# Side-chain changes in an antibody Fv against a plasmid maintenance system killer protein

Target, a bacterial plasmid maintenance system killer protein: MEIISYGNKETEIFDIDGKIGTKCKWSQVEKIARRKLDILIYGQTIEDFKIPPNNKFKWLKENLAGFASIRINDQWRIIFKINKNNQLEEVEITDYH

Starting Fv, numbered sequentially along each chain: VH: QVQLQESGPGLVKPSETLSLTCTVSGFSVSDYNNHWVRQAPGKGLEWLGVILDPETAFYNTPFTSRLTISVDTSKNQFSLKLSSVTAADTAVYYCARGESLALDHWGQGTLVTVSS VL: EIVLTQSPDFQSVTPKEKVTITCRASQSVGRRLHWYQQKPDQSPKLLIKHVSELDSGIPSRFSGSGSGTDFTLTINSLEAEDAATYYCQQQTLAPWTFGQGTKLEIK

Here is the predicted structure of the unmutated complex.
């Protein structure tokens, strides 16, 4: 799906320029993060985001209601919104706890 | 030094399966997104698909029923199988490495001719 | 599917002149627009990624610009070795697509 906005600059710089920003806290998972972002970009449906099962795709609740997530590892996730045109908004790599 | 090299039969009969292997060096296939692109003689470039890991591949829409891309991490190789080929599948086939979505390194290409 | 239309299809050009090639997308591709050079009987070579970033080892006479749907590749002082076919590519929405190509010949 097309990404039209990012949740922070570190994610945007990484996705657009392939660079790790100076404030980035997840540089140790750079390669996994790239693959997971690419699943979001190559995928055309929500079902595509569930593969592989280790993505653990889910809709978030409470203060993150309206966001979906896919897992990078035990500490890091990609969160995002999906709009009615099947575009991804507010895409962000974050420590989701 | 990053290198990609295509290998496989240069002649395939109609209705059979086209099979190619890309052997890479200077990087691990598991660290990058790896692509197949083809070019019919005298024509432009056509993206076929990409493999991200052994369980995750994406294909161009016309090829979803005929194309399989796979990876063998122990041999540092990724492969293409295109079933039920016709003369329209005659092309130079390239493997390429994806870096930040750009295709930054390409193999030399291999011509595959579909002919009886 | 996003269609990329290049202009011109073919151009005969004189060395040391400025050359401009355009790429127009059927819908916005943002910044995920790349340029490749393919010399006769060779594989494609990445020139410019993300609209305007030169790939490593690419001469500074090459530059890229544009946004949204309209993009330009510029060769500021053409050299004979620049005779090739040039392709734009988008990677914003699958399936990933190339422009039809622009062939440059020197003369």
């Amino acid at each position: 799906m097309e990404i039209i906005s990012y949740g922070n600059k570190e994610t945007e710089i990484f996705d657009i320029d392939g660079k790790i920003g100076t404030k980035c806290k997840w540089s140790q998972v750079e390669k996994i993060a790239r693959r997971k972002l690419d699943i979001l970009i190559y995928g055309q449906t929500i079902e595509d985001f569930k593969i592989p099962p280790n993505n653990k795709f889910k809709w978030l609740k409470e203060n993150l209601a309206g966001f979906a997530s896919i897992r990078i590892n035990d500490q890091w996730r990609i969160i995002f919104k999906i709009n009615k045109n099947n575009q991804l908004e507010e895409v962000e790599i974050t420590d989701y706890h | 030094q990053v290198q990609l090299q295509e290998s496989g039969p240069g002649l395939v009969k109609p209705s059979e399966t086209l099979s190619l292997t890309c052997t890479v060096s200077g990087f691990s296939v598991s660290d990058y997104n790896n692509h197949w692109v083809r070019q019919a003689p005298g024509k432009g470039l056509e993206w076929l698909g990409v493999i991200l890991d052994p369980e995750t591949a994406f294909y161009n829409t016309p090829f979803t029923s005929r194309l399989t891309i796979s990876v063998d991490t122990s041999k540092n190789q990724f492969s293409l199988k295109l079933s039920s080929v016709t003369a329209a599948d005659t092309a130079v086939y390239y493997c390429a490495r994806g870096e930040s979505l750009a295709l930054d390194h390409w193999g030399q290409g291999t011509l595959v001719t579909v002919s009886s | 599917e996003i269609v990329l239309t290049q202009s011109p299809d073919f151009q005969s050009v004189t060395p040391k002149e400025k050359v401009t090639i355009t790429c127009r997308a059927s819908q916005s591709v943002g910044r995920r627009l790349h340029w490749y050079q393919q010399k006769p009987d060779q594989s494609p070579k990445l020139l410019i990624k993300h609209v305007s970033e030169l790939d490593s080892g690419i001469p500074s006479r090459f530059s890229g610009s544009g946004s949204g749907t309209d993009f330009t590749l510029t060769i500021n002082s053409l050299e004979a070795e620049d005779a090739a076919t040039y392709y734009c590519q988008q990677q914003t929405l699958a399936p990933w697509t190339f422009g039809q190509g622009t062939k440059l010949e020197i003369k």

All structures and binding effects described here were computed predictions, not experimental measurements.

## CDR-H2 and the VL loops

The first variant had tyrosine in place of VH Val50, which packed against target Tyr42, and histidine in place of VL Ser28, which grazed target Glu2. As a result of these changes, predicted affinity decreased, and the starting design remained the current lead. No reliable pose emerged to explain the loss. Tyrosine may have crowded target Tyr42, but neither change was tested alone.

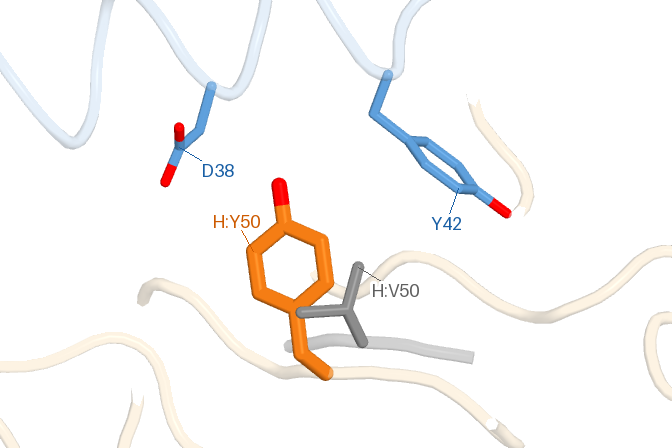
Tyrosine (orange) in place of VH Val50 (gray), with target Asp38 and Tyr42 (blue). Throughout, dashed lines are the polar contacts of just the one model drawn; some don't hold up in repeat predictions, and the text doesn't count them.

Next came threonine in place of VL Arg31 and isoleucine in place of VL Thr92, residues that lay against target Ile16 and Glu2, respectively. With both included, the binder was predicted to track the current lead closely, and neither was kept. Isoleucine preserved the Glu2 contact, while threonine only brushed Ile16. New hydrogen bonds from VH to target Arg35 may have offset the lost packing.

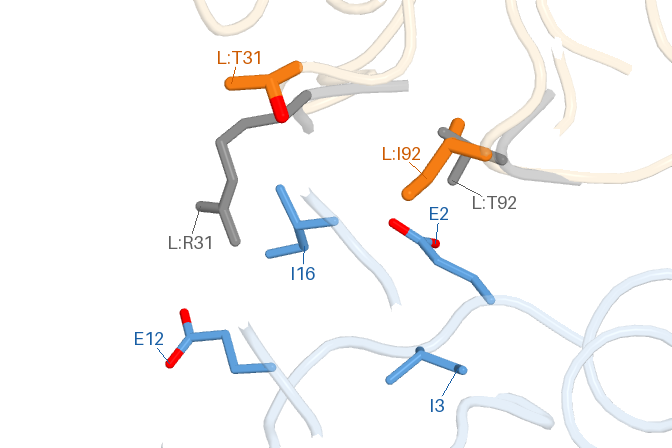
Isoleucine at VL 92 and threonine at VL 31, with target Glu2 and Ile16.

Lysine in place of VL Thr92 altered the contact with target Glu2 alone. In this variant, modelled recognition of the target about equalled that of the current lead, which stood. Lysine packed against Glu2 and hydrogen-bonded to the backbone of target Ile3, but VL lost packing on target Ile16 and Ile41, possibly cancelling any benefit.

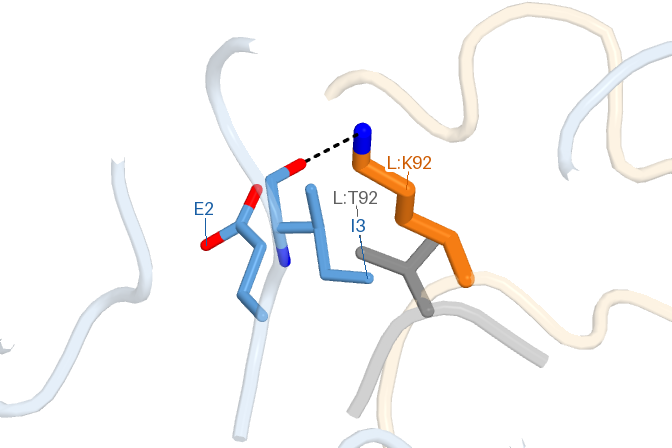
Lysine in place of VL Thr92, with target Glu2 and Ile3.

Asparagine in place of VH Phe58 was paired with valine in place of VL Arg31. The phenylalanine had covered target Ile39, Tyr42, Gly43 and Asp48, and the arginine had met target Ile16. Under these changes, computed binding was far worse, and both were discarded. The complex could not be modelled with confidence. A small polar amide is a poor substitute for a broad aromatic face, making the loss of Phe58 the likelier, though unproven, cause.

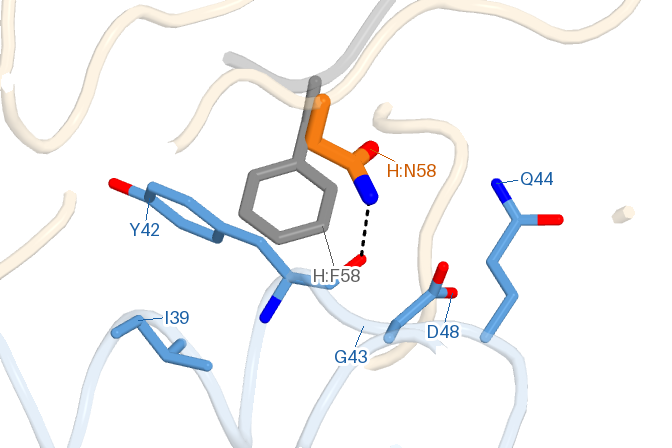
Asparagine in place of VH Phe58, with target Ile39, Tyr42, Gly43 and Asp48.

## CDR-H3 and CDR-L1

Another variant carried serine in place of VH Gly98, which had no consistent target contact, and tyrosine in place of VH Leu101, which rested on target Ile41. The predicted effect was stronger binding, and this became the current lead. Tyrosine retained the Ile41 contact, packed against target Arg34 and hydrogen-bonded to target Asp15, Arg34 and Asp38, as a leucine side chain cannot. Serine only skimmed target Tyr42, but replacing a flexible glycine may have steadied the loop. Either change could have supplied the gain.

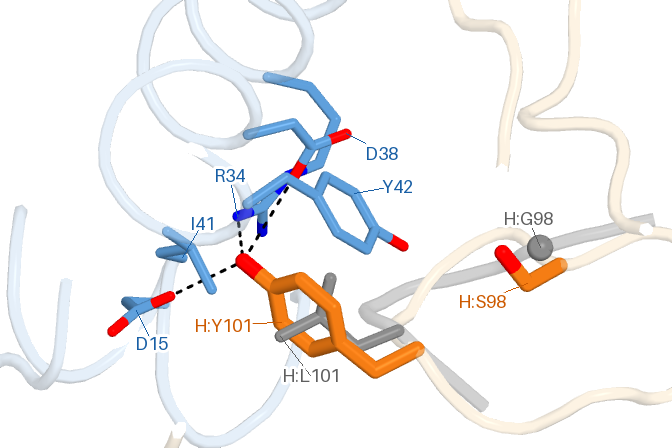
Tyrosine at VH 101 and serine at VH 98, with target Asp15, Arg34, Asp38, Ile41 and Tyr42.

Serine was then put in place of VL Arg31, which now formed a salt bridge with target Asp17 besides touching Ile16. Predicted affinity held after this change, and arginine stayed. Serine lost the bridge and scarcely reached Ile16, suggesting that these contacts contributed little. Salt bridges often gain little over the interactions their charges would make with water.

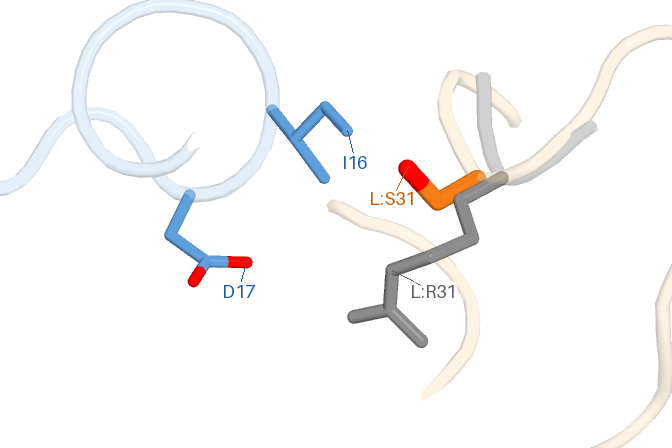
Serine in place of VL Arg31, with target Ile16 and Asp17.

Leucine in place of VH Ser100 enlarged a residue that had only grazed target Gly18. With leucine included, the binder was expected to outbind the current lead by a wide margin, and the change was carried forward. Leucine packed against target Asp17 and Gly18. Its neighbour VH Tyr101 gained packing on target Asp38 and Tyr42, giving up its Asp15 hydrogen bond and Arg34 packing. The larger nonpolar side chain probably filled space that serine had left open, since a glycine in the target permits close approach to its backbone.

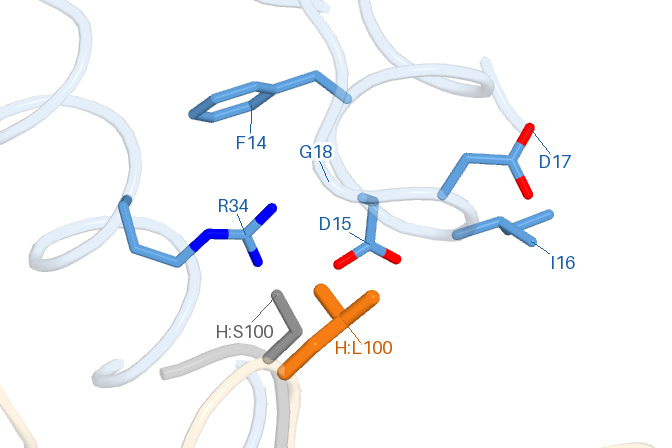
Leucine in place of VH Ser100, with target Asp15, Ile16, Asp17 and Gly18.

## CDR-L3 and CDR-H3

The following variant had arginine in place of VL Leu93, which made no lasting contact with the target. In this variant, predicted recognition improved, and it became the current lead. Arginine formed a salt bridge with target Glu2 and a hydrogen bond to the backbone of target Asn85. Its length and charge apparently reached partners unavailable to leucine, outweighing the loss, in this model, of a bridge between VH Asp53 and target Arg35.

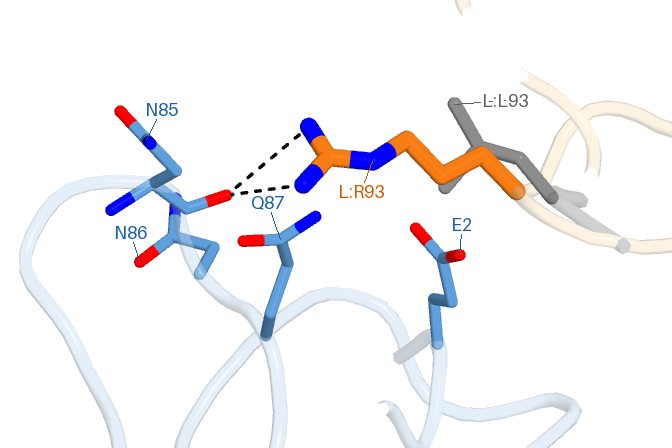
Arginine in place of VL Leu93, with target Glu2 and Asn85.

Threonine in place of VL Gln91 came together with valine in place of VL Trp96. The glutamine had lightly touched target Tyr42, and the tryptophan had packed against target Ile41 and Tyr42. Under this pair, modelled binding was better, and both joined the current lead. Threonine only brushed Ile41, and valine Tyr42, but the framework residue VH Trp47 now met Tyr42, and VL Arg32 hydrogen-bonded to the backbone of target Ile16. The smaller side chains may together have let the target settle more snugly.

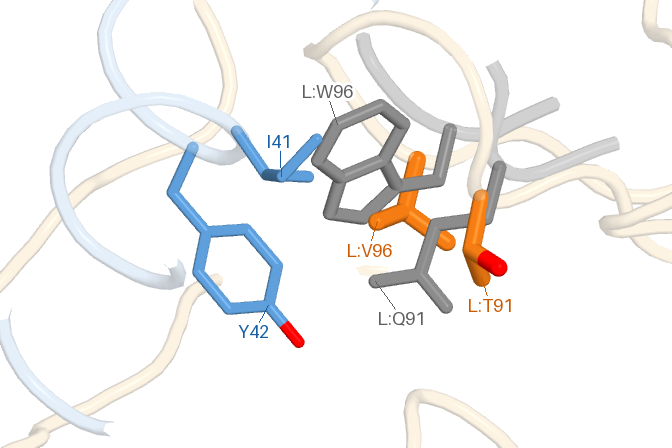
Valine at VL 96 and threonine at VL 91, with target Ile41 and Tyr42.

Arginine in place of VH Leu100, which lay against target Asp17 and Gly18, was combined with leucine in place of VL Pro95, which skimmed target Gln44. The computed effect was weaker binding, and the pair was dropped. Arginine kept the Asp17 contact and bonded to the backbone of target Ile16 but no longer covered Gly18, while the new leucine packed against Gln44. VH His35 and Trp47 both lost their packing on target Tyr42, a plausible cost that either change could have caused.

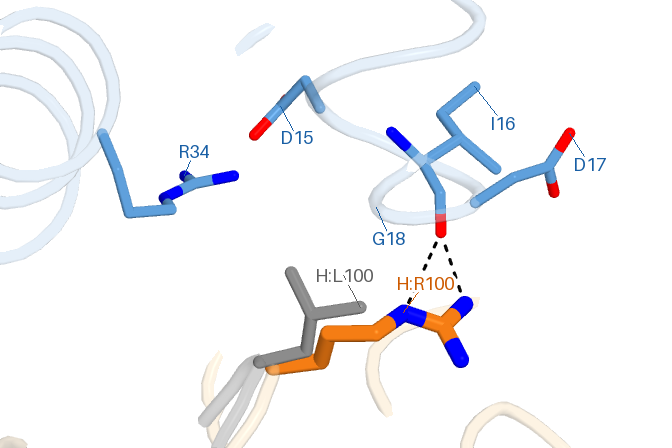
Arginine in place of VH Leu100, with target Ile16, Asp17 and Gly18.

Asparagine in place of VL Pro95 altered the same light contact with target Gln44. Predicted affinity held as a result, and proline was retained. Both the asparagine and VH Thr61 hydrogen-bonded to Gln44, but VL Arg93 lost its bond to target Asn85. The exchange of polar contacts seemed to bring no net benefit.

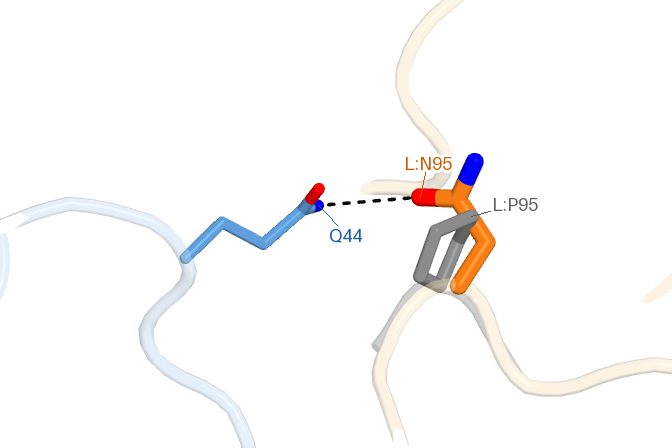
Asparagine in place of VL Pro95, with target Gln44.

## Around target Ile41 and Tyr42

Alanine in place of VH Tyr101 removed a side chain that hydrogen-bonded to target Arg34 and Asp38 and packed against Asp38, Ile41 and Tyr42. With alanine included, the binder was predicted to stay close to the current lead, which kept its tyrosine. Alanine hardly reached Tyr42, and VL Arg32 lost two bonds to the target backbone. The contacts did not explain this tolerance, which cautioned against crediting tyrosine alone for the earlier gain alongside VH Ser98.

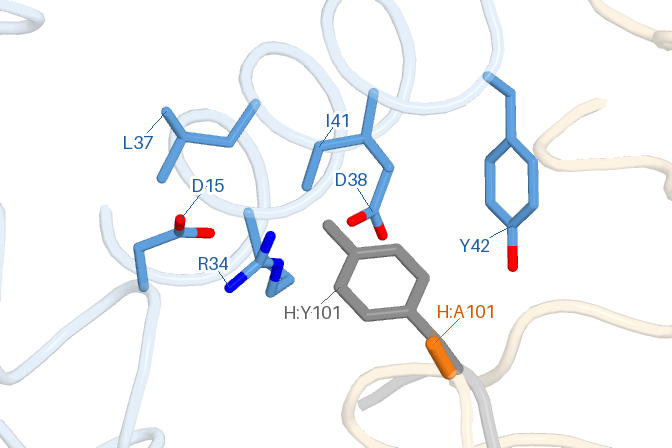
Alanine in place of VH Tyr101, with target Arg34, Asp38, Ile41 and Tyr42.

Methionine in place of VL Thr91 lengthened a side chain that just touched target Ile41. In this variant, computed recognition roughly matched that of the current lead, and threonine remained. Methionine packed against target Ile41 and Tyr42, while VL Arg32 lost its bond to the backbone of target Ile16, perhaps balancing the added packing.

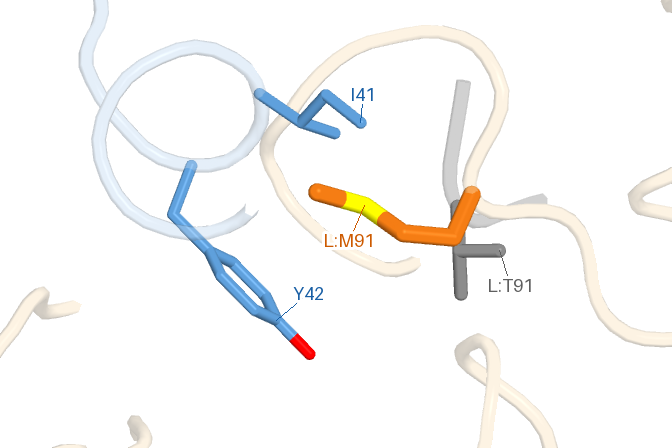
Methionine in place of VL Thr91, with target Ile41 and Tyr42.

Phenylalanine in place of VH Val50 changed another packing partner of target Tyr42. Under this single change, predicted binding was far worse, and valine was kept. Phenylalanine still contacted Tyr42, as VL Val96 now did, but VH His35, Trp47 and Leu52 all lost their packing against it. The ring probably displaced Tyr42 from its pocket, a reading consistent with the earlier variant bearing tyrosine here.

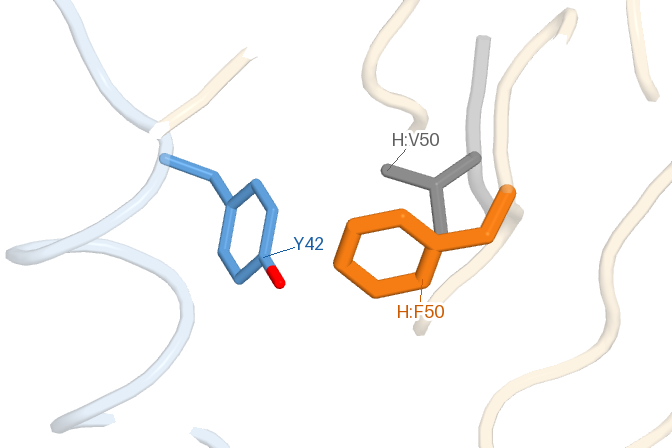
Phenylalanine in place of VH Val50, with target Tyr42.

Methionine in place of VH Tyr101 was tested with lysine in place of VL Arg31. The tyrosine had engaged target Arg34, Asp38, Ile41 and Tyr42, while the arginine had packed against target Ile16 and bonded to its backbone. The expected effect was binding neither stronger nor weaker, and the current lead stood. Methionine reproduced the tyrosine's packing without its hydrogen bonds, and lysine only grazed Ile16. Polar contacts at both positions again appeared dispensable.

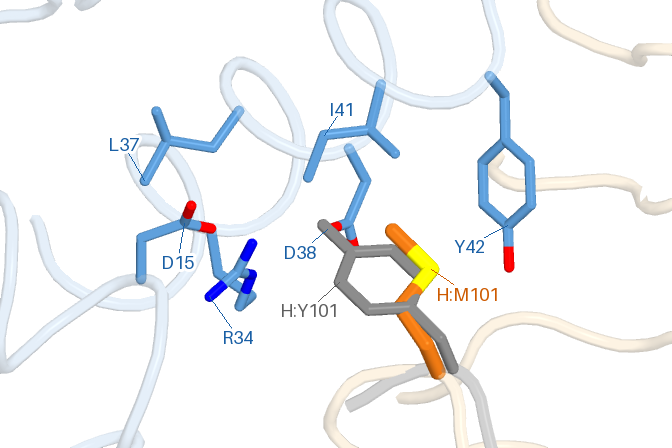
Methionine in place of VH Tyr101, with target Arg34, Asp38, Ile41 and Tyr42.

## The whole interface

The best design overall carried VH Ser98, Leu100 and Tyr101 with VL Thr91, Arg93 and Val96. It was predicted to bind far better than the starting Fv, through a confidently modelled interface.

Its sequence was: VH: QVQLQESGPGLVKPSETLSLTCTVSGFSVSDYNNHWVRQAPGKGLEWLGVILDPETAFYNTPFTSRLTISVDTSKNQFSLKLSSVTAADTAVYYCARSELYALDHWGQGTLVTVSS VL: EIVLTQSPDFQSVTPKEKVTITCRASQSVGRRLHWYQQKPDQSPKLLIKHVSELDSGIPSRFSGSGSGTDFTLTINSLEAEDAATYYCQQTTRAPVTFGQGTKLEIK

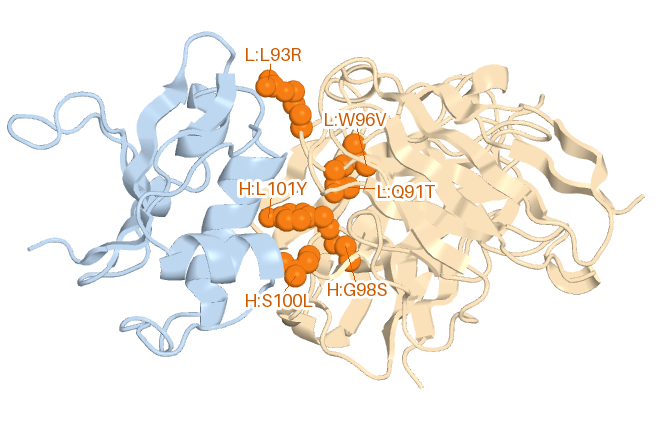
The final complex, with the target pale blue, the binder pale orange and side chains that differ from the start as orange spheres.

The predictions favored a binder that enclosed target Tyr42 without crowding it. VH His35, Trp47, Val50, Leu52 and Phe58 lined that site, with a compact side chain preferred at VH 50 and, probably, an aromatic one at VH 58. Smaller residues at VL 91 and 96 were favored as a pair, although VL 91 also accepted methionine.

Beyond that pocket, the models favored nonpolar leucine at VH 100 against target Asp17 and Gly18, and a long, positive arginine at VL 93 near target Glu2. Salt bridges from VH Asp31 to target Lys31 and from VL Arg32 to target Asp15 appeared in both the starting and best designs, but were never tested directly. VH 101 and VL 31 and 92 tolerated varied side chains.

The predictions argued against an aromatic ring at VH 50 and, less certainly because the changes came in pairs, a small polar residue at VH 58 or arginine at VH 100. A new hydrogen bond alone did not ensure a predicted gain, particularly when existing contacts were lost in exchange.